# Fitting a nanobody to a Klebsiella GGDEF domain

An aspartate near the end of a helix offers its carboxylate to an approaching nanobody. It belongs to a largely helical site on the target, a GGDEF domain-containing protein from Klebsiella pneumoniae. Every structure and binding change here is a computed prediction, unconfirmed by experiment.

Target: LMTDESLRKAKKKKNTFCVLIIDLDNFKPINDNFGHSEGNEVLCNFADMLEDLSSSKSVVARLGGDEFGVLLPESTYKEAEEFLHKLRAGITSYNLNSQKKYNIDFSAGIIEYDEKIHTECSAIMQDADERMYEIKKGKR

Starting nanobody: QVQLVESGGGLVQPGRSLRLSCAASGYNFSFLTMAWYRQAPGKQRELVASIIADEYIDYADSVKGRFTISRDNGKNTVYLQMNSLKPEDTAVYYCNVGKDRYWGQGTQVTVSS

Predicted complex (target, then binder):
């Protein structure tokens, strides 16, 4: 889980780290059009994808209905971008091969830890949420 | 039920080629990492090659330039083309999907004169 304790442990190591906030695009229509069992399958598949891309040191957590958090300890912003590129490649492959009548997509915010700005764990999560909100506003 | 079935192993002479196949069923694996591992007698299992989607491919140094991993997501199948085989490639080769999640039973490759 993405807990205050997990963030504190990453901070105490005095290494840079990143937090990803990831949200499935248009998830509600999948539930509405295809049922909650289908939506749960999507959530499970997405979680599997996140776990597959994660190291043993990473923390993957479901933050809410269709929202996920990933803590990437000892990572730079560029390494977090590479994680998202791999996730995008996996999603593209899934959509091409799923034979479902819908595609899944996601929006993400990346926060690289900055001790001068992120004085508390809540500040890190708020920053990530704000970046994800702006990304979702810009999507079509 | 998830099943991984390897095929294509066998006994070959040094310098020859083999193509391993692993057919996966029971899940949509197109978004997961597919990989080949090998284990020689008395040694630890080691990664040979891995592939994410069709884009992110990694090889062990000992096989670069000789082995090629590929996947056919329409058939849920991953392949390992093994060229210029050497006696040190002798091992049981295991198909793997999703890192530590799913493993095949293995197929023997023996390279011997």
């Amino acid at each position: 889980l993405m807990t205050d304790e997990s963030l504190r442990k990453a901070k105490k190591k005095k290494n840079t780290f990143c937090v990803l906030i990831i949200d499935l695009d248009n998830f509600k229509p999948i539930n509405d059009n295809f049922g909650h069992s289908e939506g749960n399958e999507v959530l499970c598949n997405f979680a599997d994808m996140l776990e597959d891309l994660s190291s043993s040191k990473s923390v993957v957590a479901r933050l809410g209905g269709d929202e996920f958090g990933v803590l990437l300890p000892e990572s730079t912003y560029k390494e977090a971008e590479e994680f998202l590129h791999k996730l995008r490649a996996g999603i593209t492959s899934y959509n091409l091969n799923s034979q479902k009548k819908y595609n899944i997509d996601f929006s993400a915010g990346i926060i690289e830890y900055d001790e001068k700005i992120h004085t508390e764990c809540s500040a890190i999560m708020q920053d990530a949420d704000e970046r994800m909100y702006e990304i979702k506003k810009g999507k079509r | 039920q998830v099943q991984l079935v390897e095929s294509g192993g066998g006994l070959v002479q040094p310098g020859r080629s083999l193509r391993l196949s692993c057919a996966a069923s029971g899940y949509n694996f197109s978004f997961l990492t597919m990989a080949w591992y090998r284990q020689a007698p008395g040694k630890q299992r080691e990664l040979v090659a891995s592939i994410i989607a069709d884009e992110y491919i990694d090889y062990a140094d000992s096989v670069k330039g000789r082995f090629t991993i590929s996947r056919d997501n329409g058939k849920n199948t991953v392949y390992l083309q093994m060229n210029s085989l050497k006696p040190e490639d002798t091992a049981v080769y295991y198909c793997n999907v999703g890192k530590d999640r799913y493993w095949g039973q293995g197929t023997q490759v023996t390279v011997s004169s």

Numbering runs sequentially along each chain, not by an antibody scheme. The aspartate is target D52, initially met by binder L32, T33 and K99. Each candidate is built on and compared with the template, the best design so far.

## Y27→I and S30→D

What are these CDR1 replacements likely to do to binding? Likely diminish it greatly.

Binder Y27 hydrogen-bonds to target N45 and D48, which an isoleucine side chain cannot do, while binder S30 lies against target S93 and N97. The candidate has no reliable bound structure, so the cause stays uncertain.

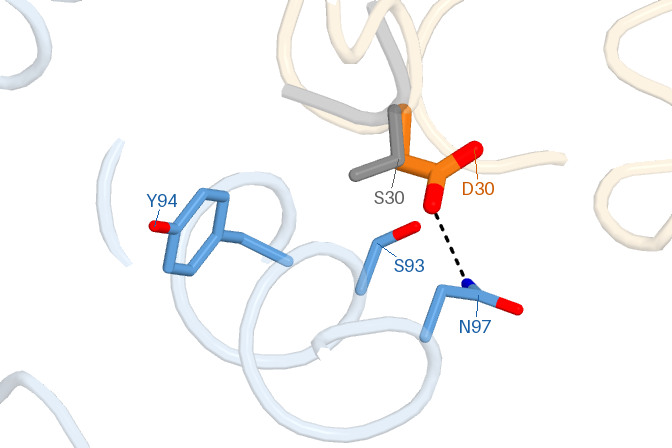
S30→D is shown with the old side chain in gray, the new in orange, and target S93, Y94 and N97 in blue. In every panel, a dashed line is a polar contact in that particular model; a bond that most other predictions lack is treated as absent in the text.

## Y27→S and K99→E

Is this candidate's predicted binding stronger or weaker? Weaker.

The short serine loses the tyrosine's hydrogen bonds. In CDR3, glutamate keeps a backbone hydrogen bond with target D52 but loses lysine's link to target S54. A negative charge beside that aspartate may add repulsion.

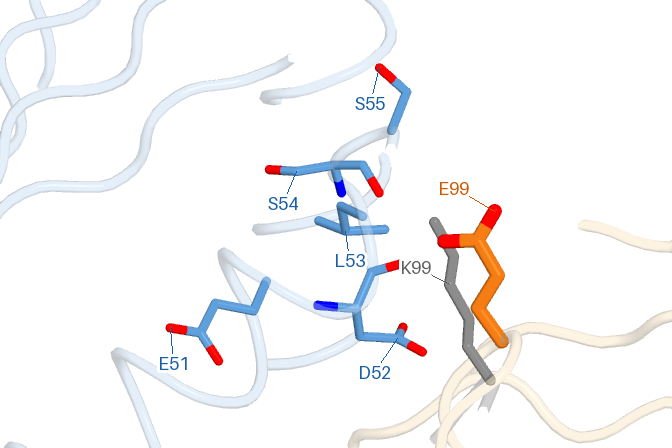
K99→E appears with target E51 through S55.

## S30→Q and G98→L

How does this pair look for binding? Poor; predicted binding deteriorates sharply.

Both replacements add bulk, one beside target S93 and the other where a CDR3 glycine grazes target D52. Crowding is plausible, but there is no dependable pose to confirm it.

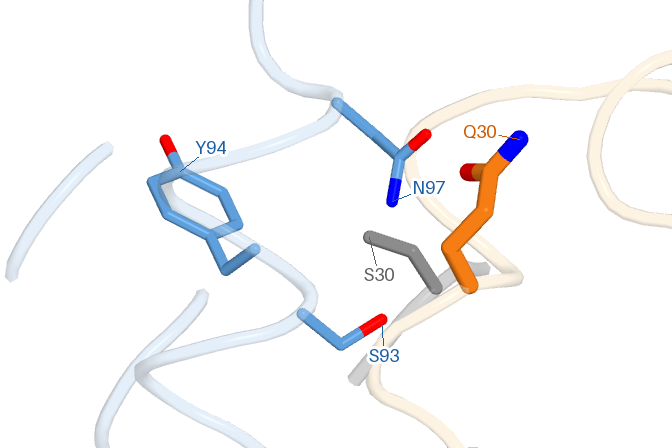
S30→Q appears with target S93, Y94 and N97.

## F31→Y, I52→L and E55→S

If this candidate were made, would it lose its grip? No, its grip is predicted to tighten.

In CDR1, tyrosine preserves the ring's packing against target N45, M49 and Y94 and adds a hydrogen bond to N45. In CDR2, leucine settles against target K86, while position 55 still only brushes target A89. These gains may outweigh losses such as binder Y27's bond to target D48, though no replacement can be credited alone. All three enter the template.

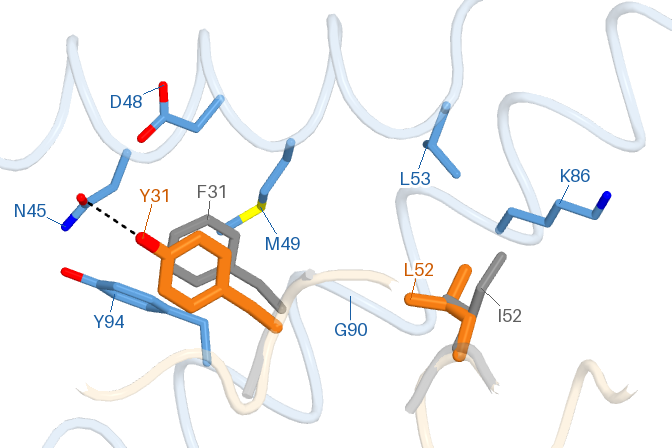
F31→Y and I52→L appear with target residues including N45, M49, K86 and Y94.

## Y56→S and R101→N

How does binding shift, if at all, with these replacements? It shifts far downward in the prediction.

Serine removes the CDR2 ring resting on target K86 and A89, and asparagine removes the CDR3 charge paired with target D48. Either loss could explain why the candidate cannot be placed with confidence.

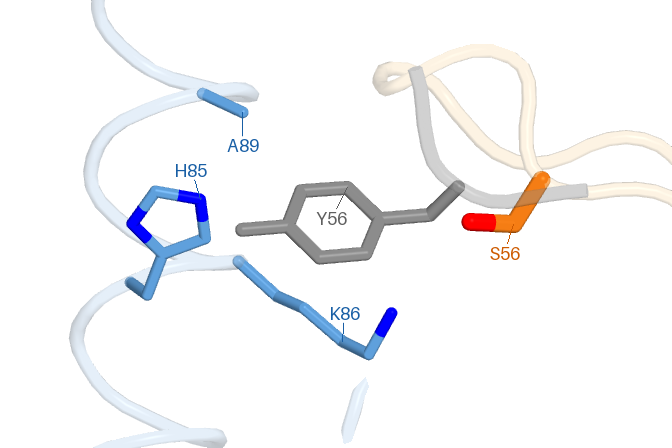
Y56→S appears with target H85, K86 and A89.

## Y31→V and R101→L

What is this pair likely to do to binding? Likely reduce it severely.

No trustworthy pose emerges. Valine lacks the reach and hydroxyl that tyrosine uses at target N45, and leucine cannot reproduce arginine's salt bridge to target D48. Hydrophobicity alone seems insufficient.

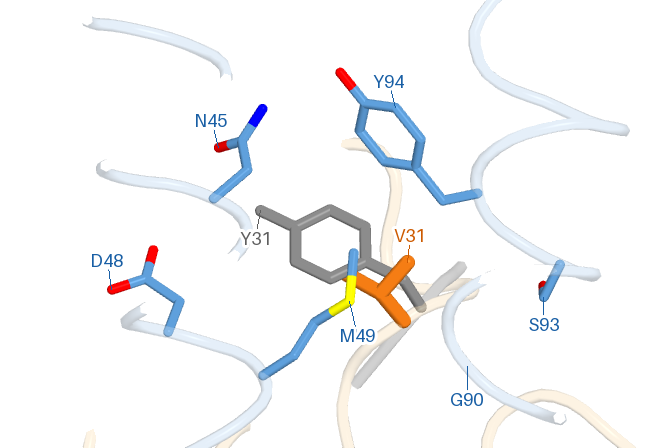
Y31→V, laid onto the template's pose, appears with target N45, M49 and Y94.

## Y27→H and L32→Y

Which word fits this candidate's modelled binding, stronger or weaker? Weaker, by a wide margin.

In CDR1, position 32 trades leucine's packing on target D48 and D52 for a hydrogen bond to D48. Histidine loses the bond to target N45, and binder S30 loses its backbone bond to target S93. The new bond apparently cannot compensate.

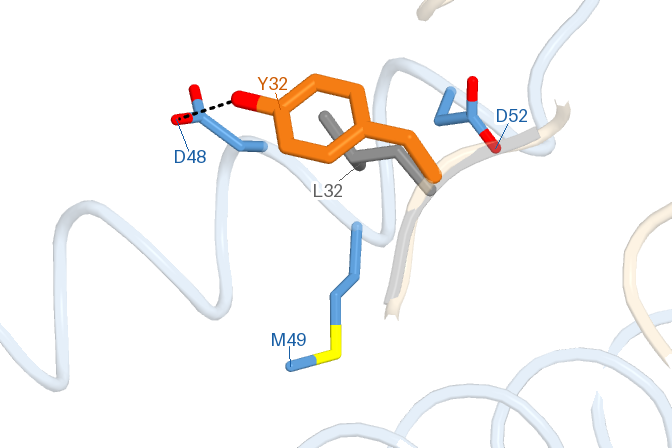
L32→Y appears with target D48, M49 and D52.

## G98→S and R101→K

How do these CDR3 replacements look for binding? Promising: predicted binding improves.

Serine hydrogen-bonds to target D52, which glycine hardly reaches. Lysine preserves the salt bridge to target D48, and binder Y27 regains its bond to that residue. A small donor and a retained positive charge plausibly suit this acidic patch, and both join the template.

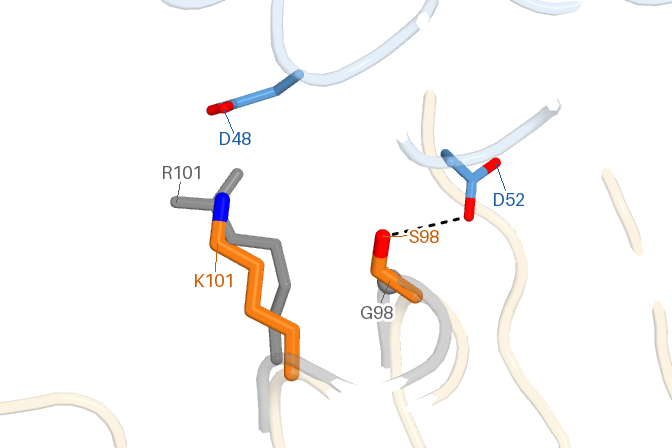
R101→K and G98→S appear with target D48 and D52.

## S30→P and S98→G

Would this candidate lose its hold on the target? No, its hold is expected to tighten.

Proline keeps serine's backbone bond to target S93 and its packing on target N97, and may stiffen CDR1. Restoring glycine gives up the bond to target D52. Meanwhile, binder Y27 switches from target D48 to E41, and binder K101 packs against D48. The contributions cannot be separated, and this candidate becomes the template.

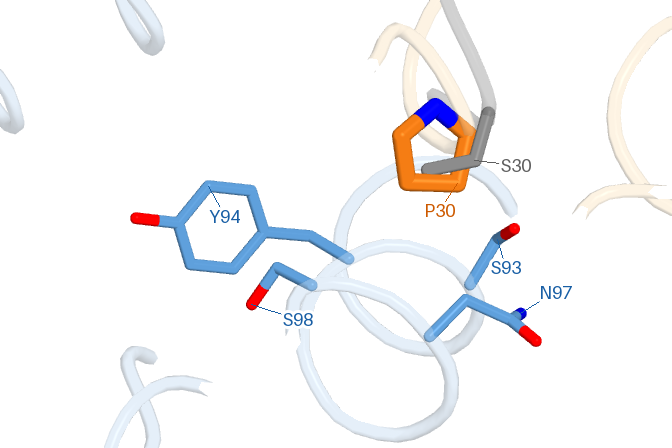
S30→P appears with target S93, Y94, N97 and S98.

## Y27→S, L32→I and G98→K

Which way, if any, does binding move with these replacements? Steeply downward, as computed.

Serine loses target E41 and N45, and isoleucine keeps target D52 but loses D48 and M49. The new lysine pairs with target D48 while binder K101 lets go, so the salt bridge merely changes hands.

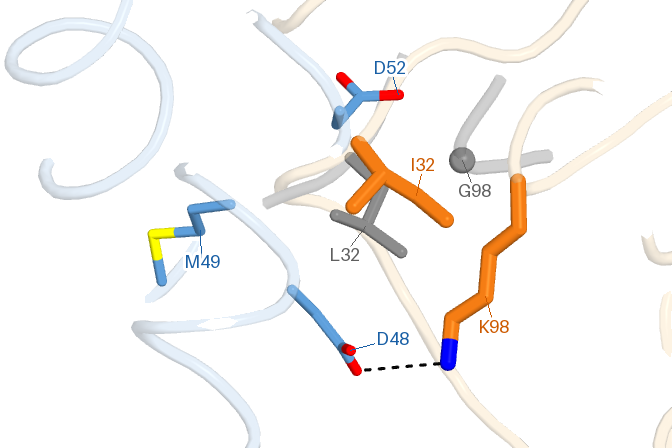
L32→I and G98→K appear with target D48, M49 and D52.

## Y31→H, T33→S and G98→T

What is the likely effect of this trio on binding? Likely a large drop.

Histidine offers target M49 and Y94 a smaller, more polar ring. The other replacements adjoin target D52, which T33 in CDR1 holds through backbone and side-chain hydrogen bonds. Without a credible pose, contacts cannot assign the blame.

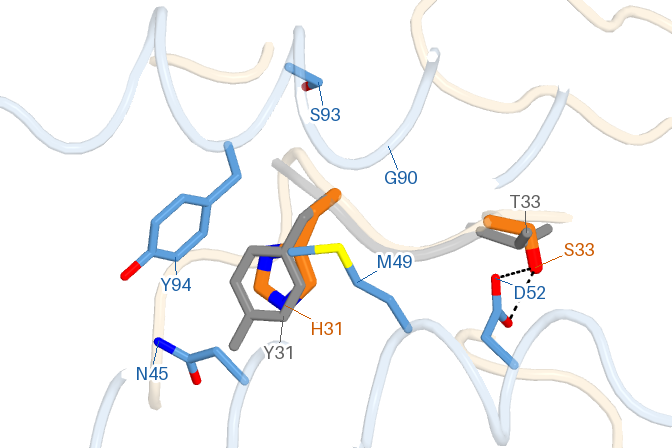
Y31→H and T33→S appear with target N45, M49, D52 and Y94.

## Y27→A and Y56→P

Stronger or weaker: what is expected of this candidate's binding? Much weaker.

Alanine loses contact with target E41 and N45, and proline with target H85, K86 and A89. Removing both rings probably costs support on both target helices, and proline may also distort CDR2.

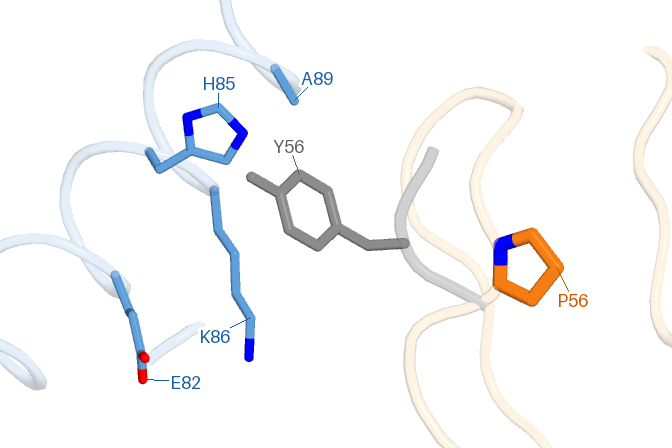
Y56→P appears with target E82, H85, K86 and A89.

## Y27→R, Y31→L and G98→Y

How does this combination look for binding? Poor; modelled binding falls heavily.

Arginine keeps a bond to target N45 and pairs with D48, leucine packs broadly, and the new tyrosine reaches target D48, E51 and D52. Yet binder K101 loses its salt bridge, position 31 its hydrogen bond, and position 27 its hold on target E41. The contacts do not readily explain so large a drop.

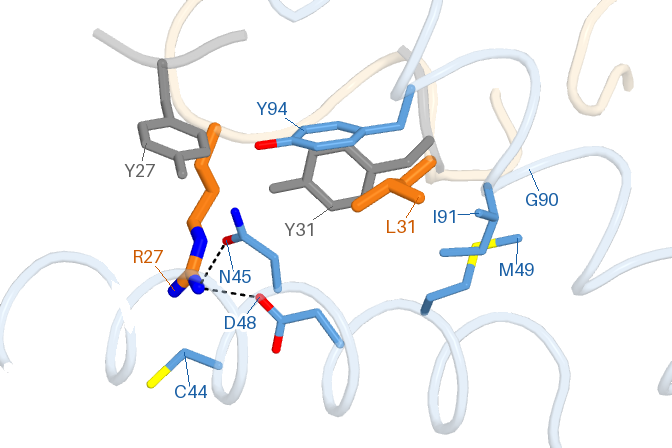
Y31→L and Y27→R appear with target residues including N45, D48, M49 and Y94.

## L52→F, A53→G and Y56→F

Would these CDR2 replacements cost the nanobody grip? Yes, its grip is predicted to loosen.

Binder F52 extends its packing to target L53 and G90, and binder F56 keeps the tyrosine's partners. However, glycine loses alanine's contact with target A89, and binder Y27 leaves target E41. Those losses may outweigh the added packing.

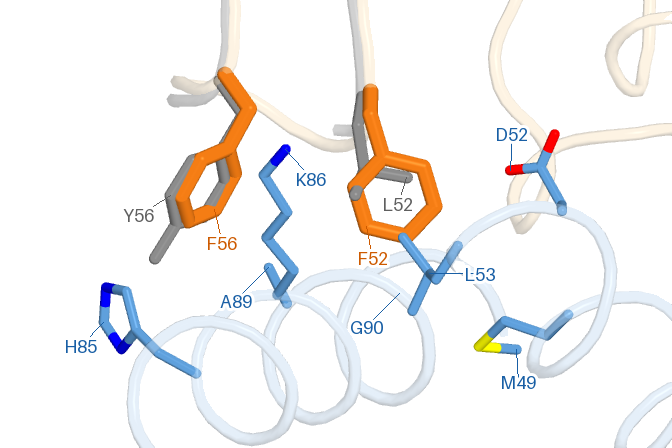
L52→F and Y56→F appear with target L53, H85, K86, A89 and G90.

## Y31→T and K99→N

Does binding shift with this pair? It shifts strongly downward in the model.

Asparagine retains lysine's contacts with target D52 and S54. Threonine, though, abandons target N45, M49 and Y94 and touches only S93. The missing ring is the likelier cause, although the lost charge may contribute.

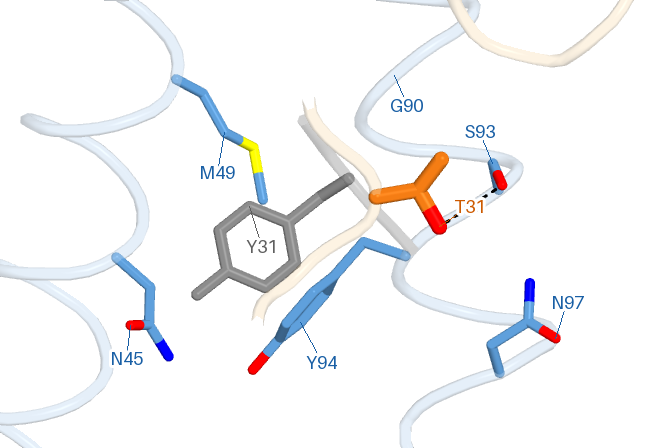
Y31→T appears with target N45, M49, S93 and Y94.

## Y27→I and T33→H

What are these replacements likely to do to binding? Likely weaken it greatly.

Histidine maintains threonine's hydrogen bonding to target D52 and adds packing. Isoleucine loses target E41 and N45, which suggests, without isolating it, that a nonpolar side chain is ill suited to position 27.

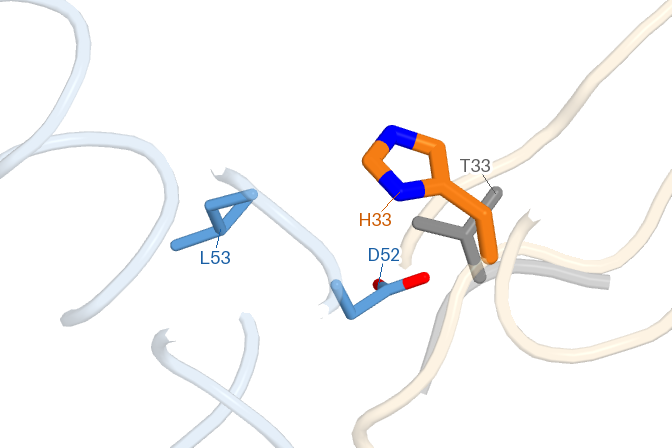
T33→H appears with target D52 and L53.

## P30→R and L32→Q

Is stronger or weaker the word for this candidate's predicted binding? Far weaker.

Flexible polar side chains replace the proline against target N97 and the leucine against target D48, M49 and D52. CDR1 may lose its fit, but the pose is too uncertain to tell.

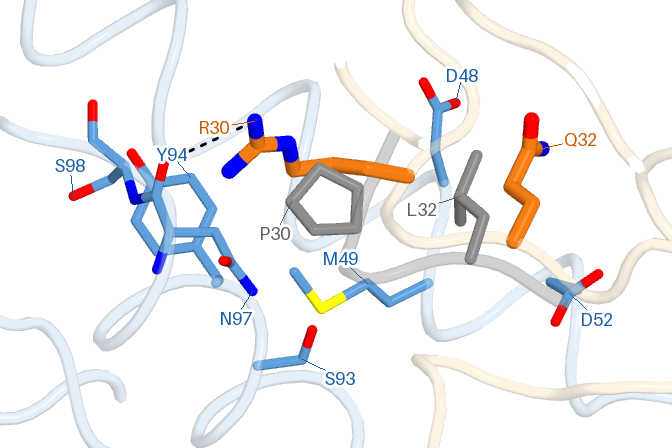
P30→R and L32→Q appear with target D48, M49, D52, S93 and N97.

## The resulting design

The best design is the template formed by S30→P and S98→G. Relative to the start, it carries S30→P, F31→Y, I52→L, E55→S and R101→K, and it is predicted to bind far better.

Final nanobody: QVQLVESGGGLVQPGRSLRLSCAASGYNFPYLTMAWYRQAPGKQRELVASILADSYIDYADSVKGRFTISRDNGKNTVYLQMNSLKPEDTAVYYCNVGKDKYWGQGTQVTVSS

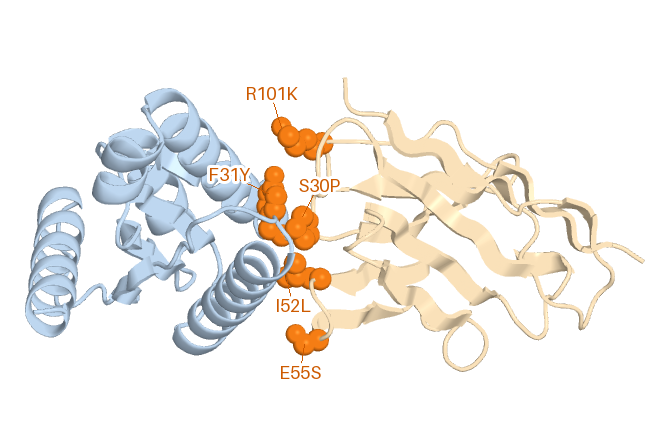
The final complex shows the target in pale blue and the binder in pale orange, with side chains that differ from the start as orange spheres.

## What this target wants

Because replacements always come in groups, preferences at single positions are inferences. In CDR1, the predictions favor tyrosine at 27 to reach target E41 and N45, and tyrosine at 31 to bond with N45 while packing on target M49 and Y94. They also favor proline at 30, leucine at 32, and a hydrogen-bonding threonine at 33 facing target D52.

In CDR2, they favor L52, A53 and Y56 packed along the target helix bearing H85, K86 and A89. In CDR3, they favor a small residue at 98, lysine at 99 beside target D52, and a positive charge at 101 for target D48.

The predictions disfavor candidates that give up the CDR1 tyrosines, remove the ring at 56, put bulk at 98, or strip positive charge from CDR3, even when new contacts form in exchange.